Target, a dihydroorotase sequence from Flavobacteriaceae: MIKYLIIFLFSVSFLNAQTYTSETSVEVRVGDLFEIGKPKAKAYKHIDFPKANFIIKKGGIANYKNTEGELVVVTAIKEKKNGVTQVYIRRNDGGRFFGSHTVVKADVNQALSAGELRVL

Starting antibody Fv: VH: EVQLVQSGAEVKKPGASVKVSCKASGFTFTDAIFHWVRQRPGQGLEWIGWIFAENGNTMFDPKFQGKARITVDASISTAYLELSRLRSDDTAVYYCSRNLNDYWGQGTLVTVSS VL: AVVMTQTPLSLPVTLGQPASISCKSSQSLQTSYGKNLLNWFQQRPGQSPKRLIYLASKRASGVPDRFSGSGSGTDFTLKISRVEAEDLGVYYCWQDIRMPLTFGQGTKLEIK

Predicted structure:
């Protein structure tokens, strides 16, 4: 399971140019579960939540703080050209983020390092 | 308003395959996570796996990996479970469910006997 | 995989009396934010399963208040304050914190 892989992999941060010091790649699979954590700044940097005007247009409530603690499941994985692992996540309970958006993207390793996603 | 209607009972011989359908209505099909659960006679529930209707990606309990195949056809709002190389201990009721909550199909009995 | 153990497996009851079912998990079902990912299903004879309780203690829509769930971590309980005839059937606990999703063996609630 991913929790055991994270413990095993945390000791490896040896890439040069854009070092992920203390960051280690988590081997992520479709179906893996995470919990949305707290952003370090005013907004989530590594989870690509829609902007408030798009949420409201779809009849949603733009309350980003309400996502904290939400359980999410990885529905797809994509490697970006720059080597960043991007995941597609949705709520584990089958609901929509903000009542409006089913799926959002996240840079999974960056989100984990920043505390924006947490392992269960 | 939400309904999941499954295909009818099947009788199969060992070694055959079966495909069970689950027709969904009353919600946006691509928002769903469809689960398949089986219940062998006199036994409890076993999770088989799920599919994200939005992209077709699946996850299975390891004991069903390679045995079960789960698919969707969004054009007819239908999820499918296919089981291969049937054995007598695959005799069970098979349920589809949206998100493992109040929305369940009625179940499909698959009987495997020689 | 997380092993879910229910006790008892058979629970004879008298109508109007309380009933209590235990569920233990081999691993904690509690998240870092304190949610317990433990659910209870009811399956009446000849019917599909129905969700009773989610997040250990929250009743699903339409579930009577005589049903209550409690517990945390690895130890959980479903209680029925006064058993009615419609409550007879099999009750399952299950967890959705780790894949694969796993169920307890079930507890059959039946008349003495």
């Amino acid at each position: 399971m991913i929790k055991y892989l994270i413990i095993f992999l945390f000791s490896v941060s040896f890439l040069n140019a854009q070092t992920y010091t203390s960051e280690t790649s988590v081997e992520v699979r479709v179906g893996d579960l995470f919990e949305i954590g707290k952003p370090k700044a005013k907004a989530y940097k590594h989870i690509d939540f829609p902007k408030a005007n798009f949420i409201i247009k779809k009849g949603g409530i733009a309350n980003y703080k309400n996502t904290e603690g939400e359980l999410v499941v990885v529905t797809a994985i994509k490697e970006k050209k720059n080597g960043v692992t991007q995941v597609y996540i949705r709520r584990n309970d089958g609901g929509r983020f903000f009542g409006s958006h089913t799926v959002v993207k996240a840079d999974v390793n960056q989100a984990l390092s920043a505390g924006e996603l947490r392992v269960l | 308003e939400v309904q999941l209607v499954q295909s009818g009972a099947e009788v199969k011989k060992p070694g055959a395959s079966v495909k069970v359908s689950c027709k969904a209505s009353g919600f946006t099909f691509t928002d769903a996570i469809f689960h398949w659960v089986r219940q062998r006679p006199g036994q409890g529930l076993e999770w088989i796996g799920w599919i994200f209707a939005e992209n077709g990606n699946t996850m299975f309990d390891p004991k069903f990996q390679g045995k079960a195949r789960i698919t969707v056809d969004a054009s007819i709002s239908t999820a499918y479970l296919e089981l291969s190389r049937l054995r007598s201990d695959d005799t069970a009721v098979y349920y589809c469910s949206r998100n493992l909550n109040d929305y369940w199909g009625q179940g499909t009995l698959v009987t495997v006997s020689s | 995989a997380v092993v879910m153990t229910q006790t008892p497996l058979s629970l004879p009851v008298t109508l109007g009396q309380p009933a209590s079912i235990s569920c233990k998990s081999s691993q904690s079902l509690q998240t870092s934010y304190g949610k317990n990912l433990l659910n209870w299903f009811q399956q009446r004879p000849g019917q599909s399963p129905k969700r009773l309780i989610y997040l250990a203690s929250k009743r699903a829509s339409g579930v009577p208040d005589r049903f209550s769930g409690s517990g945390s971590g690895t130890d959980f309980t479903l209680k029925i304050s006064r058993v009615e005839a419609e409550d007879l059937g099999v009750y399952y606990c299950w967890q959705d914190i780790r894949m694969p999703l796993t169920f307890g063996q079930g507890t059959k609630l039946e008349i003495k």

HC and LC mark the binder's heavy and light chains, each numbered sequentially; residues without a prefix are the target's. The HC loops start out over the strand residues Val73, Thr75 and Arg90, reaching to Arg96 and Thr102. CDR-L1 covers Glu35, Glu68, Gly69, Leu71, Arg118 and Leu120. All structures and binding effects here are computed, and none is measured. Each candidate is built on and compared with the reference, the best design so far.

The model suggests that HC N55G leaves affinity far lower than the starting design's. HC Asn55, in CDR-H2, hydrogen-bonds to the Thr75 backbone, which glycine has no side chain to reach. Contacts from HC Phe52 to Val73, HC Ile33 to Arg90 and HC Asp31 to Thr102 also go, despite gains at Gly31 and Arg118. The asparagine probably helps seat the whole heavy chain.

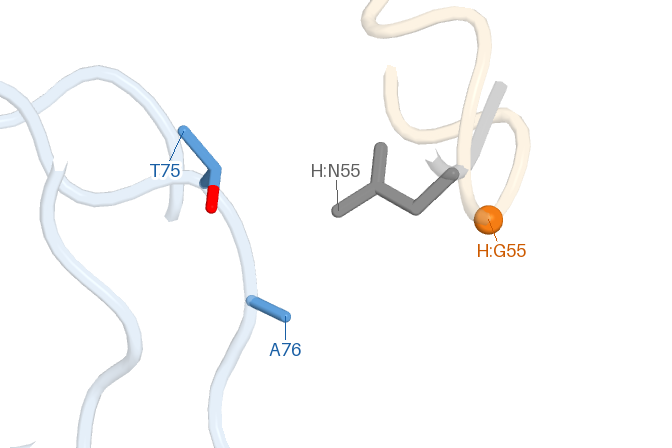
HC N55G beside Thr75 and Ala76, with the old side chain gray, the new one orange and target residues blue. Throughout, dashed lines are the polar contacts of just the one model drawn; the discussion ignores those that don't recur across predictions.

Introduced into the reference, HC T30I/LC Y33K produces a large predicted loss in binding. HC position 30 only grazes Arg90 either way. LC Tyr33 lies against Glu35, Glu68, Gly69 and Arg118 and hydrogen-bonds to Glu68. Lysine gives up Glu68 and Gly69 and brings positive charge close to Arg118. That is the likelier culprit, though the pair can't be separated.

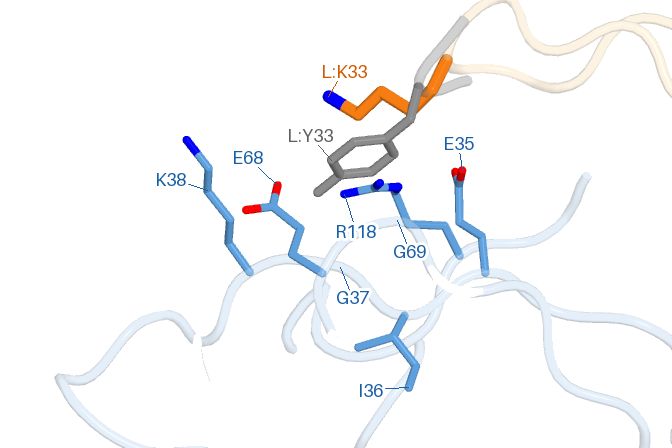
LC Y33K with Glu35, Glu68, Gly69 and Arg118.

If I had to sum up the prediction for LC M99P in a word, it'd be better, so this becomes the reference. Both residues merely brush Gly31, which explains little. Elsewhere, HC Glu54 now rests on and hydrogen-bonds to Thr75, and LC Ser32 bonds to Arg118. Proline may stiffen CDR-L3 and adjust how the Fv sits.

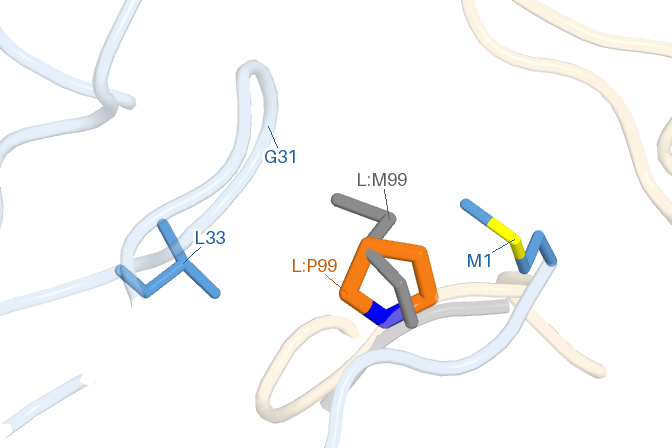
LC M99P near Gly31 and Leu33.

With HC E54R/LC Y33V applied, binding is predicted to be sharply reduced. The candidate has no reliable docked arrangement, so only the old contacts can guide us. HC Glu54 touches Thr75 and Val103 and forms a salt bridge with Arg90, which an arginine would be expected to repel. Valine lacks the reach and hydroxyl of LC Tyr33. Either change could be responsible.

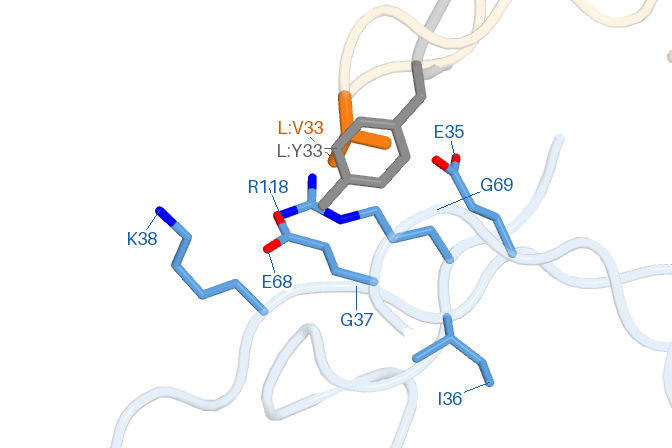
LC Y33V with Glu35, Gly37, Glu68, Gly69 and Arg118.

Against the target, the HC A32R form performs far worse than the reference in the model. HC Ala32, in CDR-H1, sits at the fringe of Arg90, and with arginine there the complex can't be placed with confidence. A long, positive side chain may crowd the loop or repel Arg90.

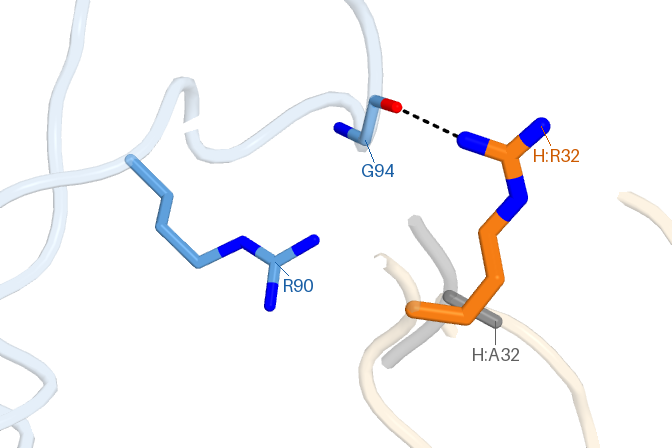
HC A32R near Arg90 and Gly94.

The HC L100Q variant is expected to show stronger binding and takes over as the reference. The leucine in CDR-H3 has no lasting contact, whereas glutamine settles against Asn92 and Asp93. An amide plausibly suits this polar loop better than a hydrocarbon does. LC Ile97 also picks up Leu120.

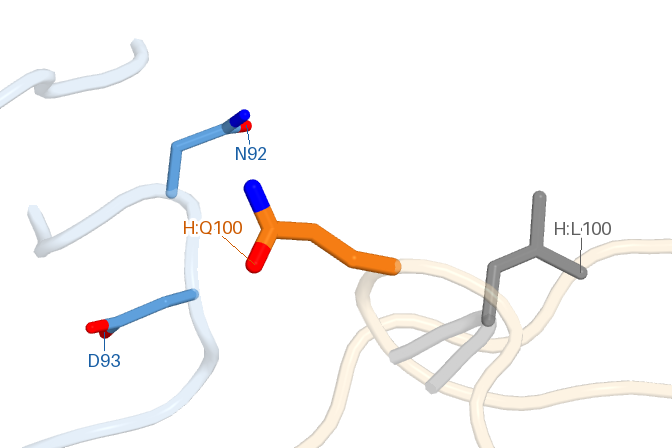
HC L100Q with Asn92 and Asp93.

The model suggests that HC I33Y leaves affinity lower than before. The isoleucine leans on Arg90; tyrosine instead hydrogen-bonds to the side chain and backbone of Asn92. HC Phe52 gains Arg90, but HC Glu54 loses Val103 and LC Ile97 loses Leu120. The larger ring may shift the binder enough to outweigh its new bonds.

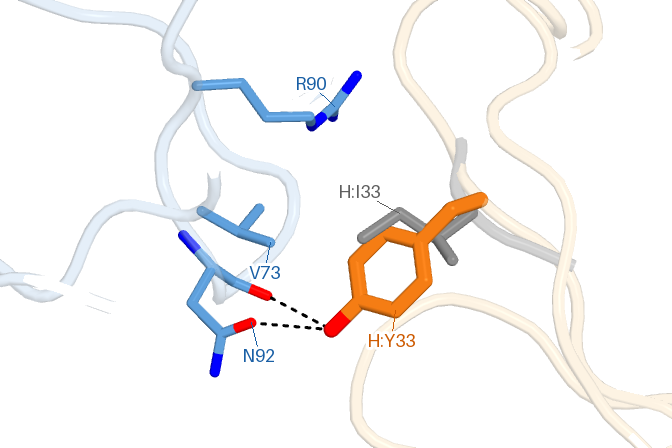
HC I33Y among Val73, Arg90 and Asn92.

HC T28E/I33D produces a loss in computed binding. HC position 28 stays at the edge of Arg96, while HC Asp33 swaps the isoleucine's nonpolar contact for a salt bridge with Arg90, and LC Lys35 gains Leu71. The contacts don't explain the drop. Stripping water from a carboxylate may cost more than the bridge returns, but neither substitution is tested alone.

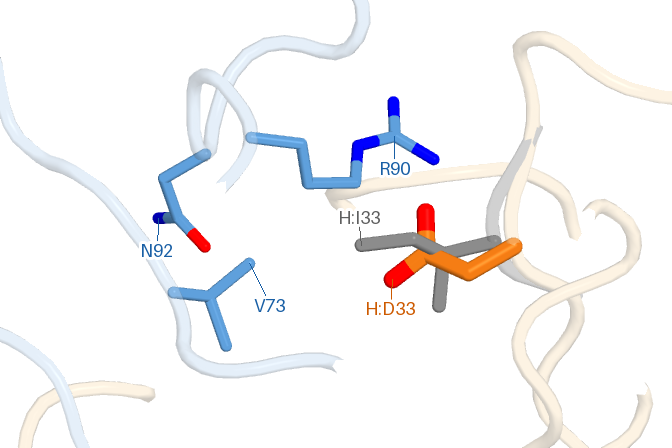
HC I33D among Val73, Arg90 and Asn92.

In a word, the forecast for HC T30Y/N101G is better, and both substitutions join the reference. HC Tyr30 reaches Thr102, where threonine had no stable contact. HC position 101 has none before or after, but neighboring HC Gln100 trades its Asp93 contact for a hydrogen bond to the Asn92 backbone. HC Trp50 lets go of Val73, and HC Phe52 of Val30. The ring's added surface, a more pliable CDR-H3, or both could account for the gain.

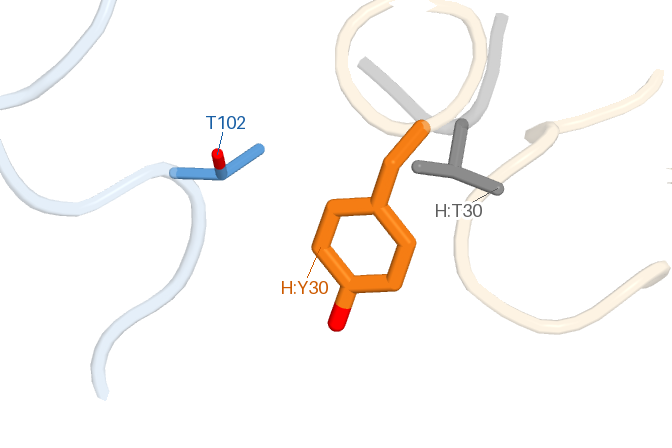
HC T30Y beside Thr102.

With HC I33Q applied, predicted binding is roughly maintained, and the reference stands. Glutamine drops the isoleucine's contact with Arg90 and makes no consistent one of its own. HC Phe52 picks up Arg90 and Val30, perhaps compensating, while contacts at Arg96 and Asp93 loosen. The isoleucine's own contact therefore seems dispensable.

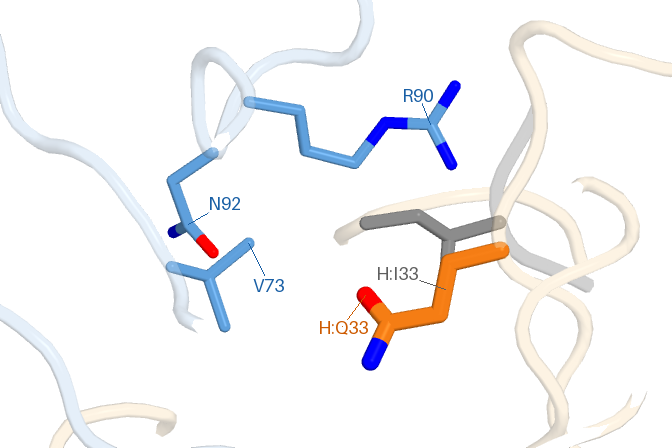
HC I33Q among Val73, Arg90 and Asn92.

The LC Y33E form is computed to perform worse than the reference. Glutamate forms a salt bridge with Arg118, but puts negative charge beside Glu35 and abandons Glu68 and Gly69. Next door, LC Ser32 loses its bonds to Arg118 and the Glu35 backbone. With both charges on this patch, a broad, neutral ring seems to fit better than either an acid or a base.

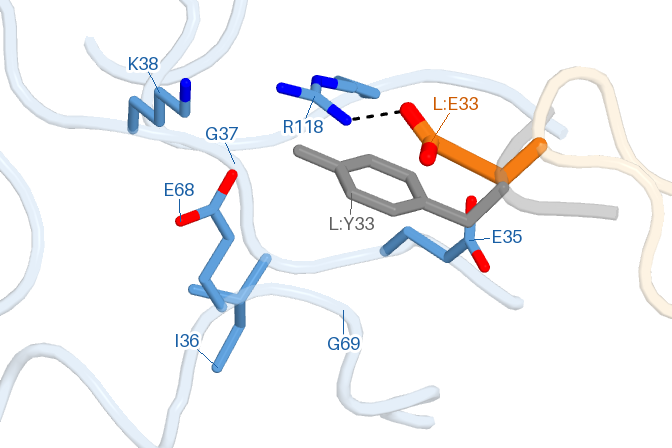
LC Y33E with Glu35, Glu68, Gly69 and Arg118.

The LC K35T variant is expected to bind more weakly than the reference. The CDR-L1 lysine runs along Leu71 and hydrogen-bonds to the Gly69 backbone. Threonine, apparently too short for either job, only skims Leu71. HC Gln100 also slips from the Asn92 backbone back to Asp93.

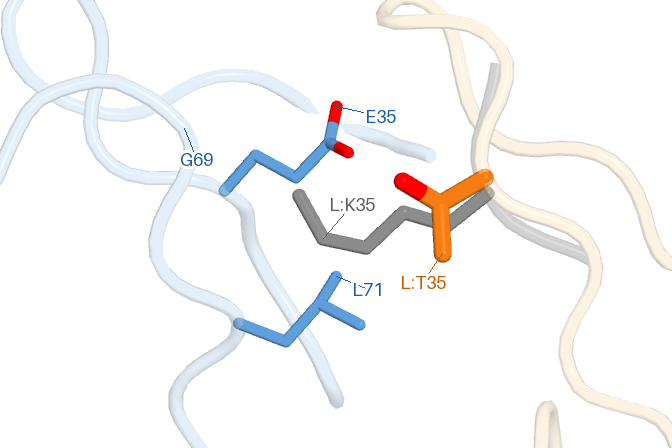
LC K35T with Glu35, Gly69 and Leu71.

The model suggests that HC E54V lowers affinity. Valine keeps the contact with Val103 but forfeits the Thr75 hydrogen bond and the Arg90 salt bridge, and HC Asn99 loses Asp93. The carboxylate appears to supply something that nonpolar contact can't replace.

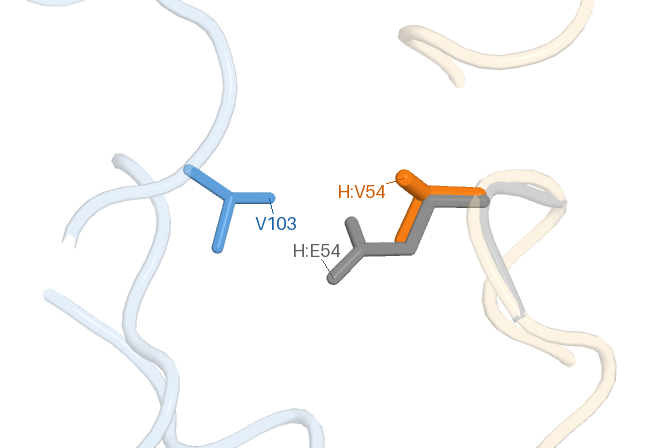
HC E54V beside Val103, with the old binder laid onto the new pose.

Introduced into the reference, HC Y30W/LC T31N produces a large loss in predicted binding. No dependable pose emerges. In the reference, HC Tyr30 rests on Thr102, while LC Thr31 hydrogen-bonds to Glu35 and touches Leu120. Tryptophan may be too bulky, or asparagine may miss threonine's compact mix of hydroxyl and methyl; this pair can't tell us which.

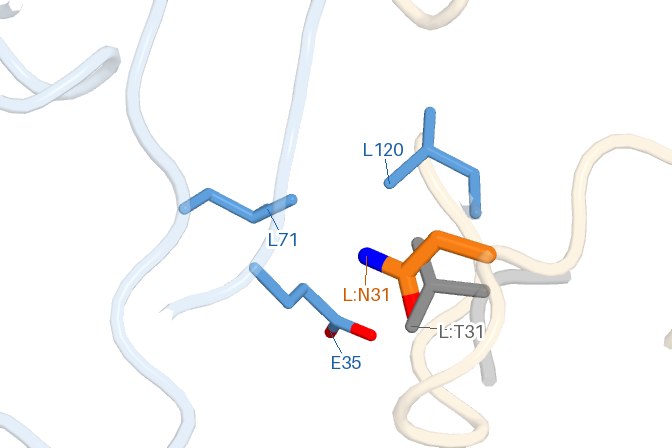
LC T31N near Glu35, Leu71 and Leu120, with the variant laid onto the earlier design's pose.

The best design overall carries HC T30Y/L100Q/N101G and LC M99P. It is predicted to bind far better than the starting Fv, with a confidently modelled interface.

Final sequence: VH: EVQLVQSGAEVKKPGASVKVSCKASGFTFYDAIFHWVRQRPGQGLEWIGWIFAENGNTMFDPKFQGKARITVDASISTAYLELSRLRSDDTAVYYCSRNQGDYWGQGTLVTVSS VL: AVVMTQTPLSLPVTLGQPASISCKSSQSLQTSYGKNLLNWFQQRPGQSPKRLIYLASKRASGVPDRFSGSGSGTDFTLKISRVEAEDLGVYYCWQDIRPPLTFGQGTKLEIK

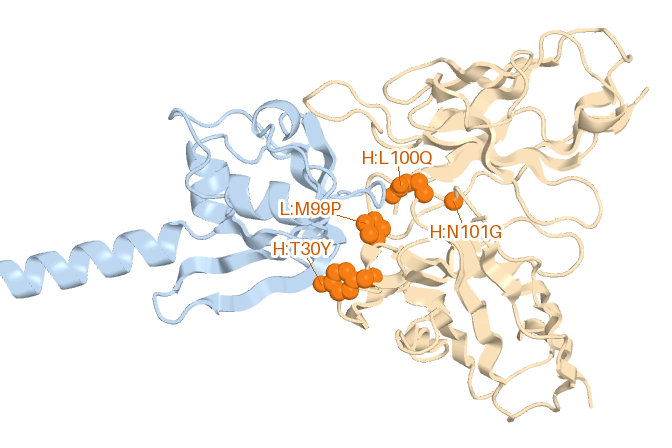
The final complex, with the target pale blue, the binder pale orange and the side chains changed from the start as orange spheres.

On the heavy chain, the predictions favor polar residues around Thr75, namely HC Asn55 for the backbone and acidic HC Glu54 for both Thr75 and Arg90. They also favor an amide at HC 100 facing Asn92 and, as a pair, HC Tyr30 and Gly101. HC Asp31 at Arg96, aromatic HC Phe52 on Val73 and HC Asn57 at Thr75 support this side, though none is varied. HC 33 accepts isoleucine or glutamine.

On the light chain, they favor tyrosine at LC 33 across the mixed charges, a long hydrogen-bond donor at LC 35 reaching past Leu71 to Gly69, and proline at LC 99. The small hydroxyl side chains of LC Thr31 and Ser32 hold Glu35 in the final model.

They argue against arginine near Arg90, charge at LC 33, tyrosine at HC 33, and shortening HC 54, HC 55 or LC 35. A new hydrogen bond or salt bridge is no guarantee of a predicted gain here, especially when existing contacts are lost to make it.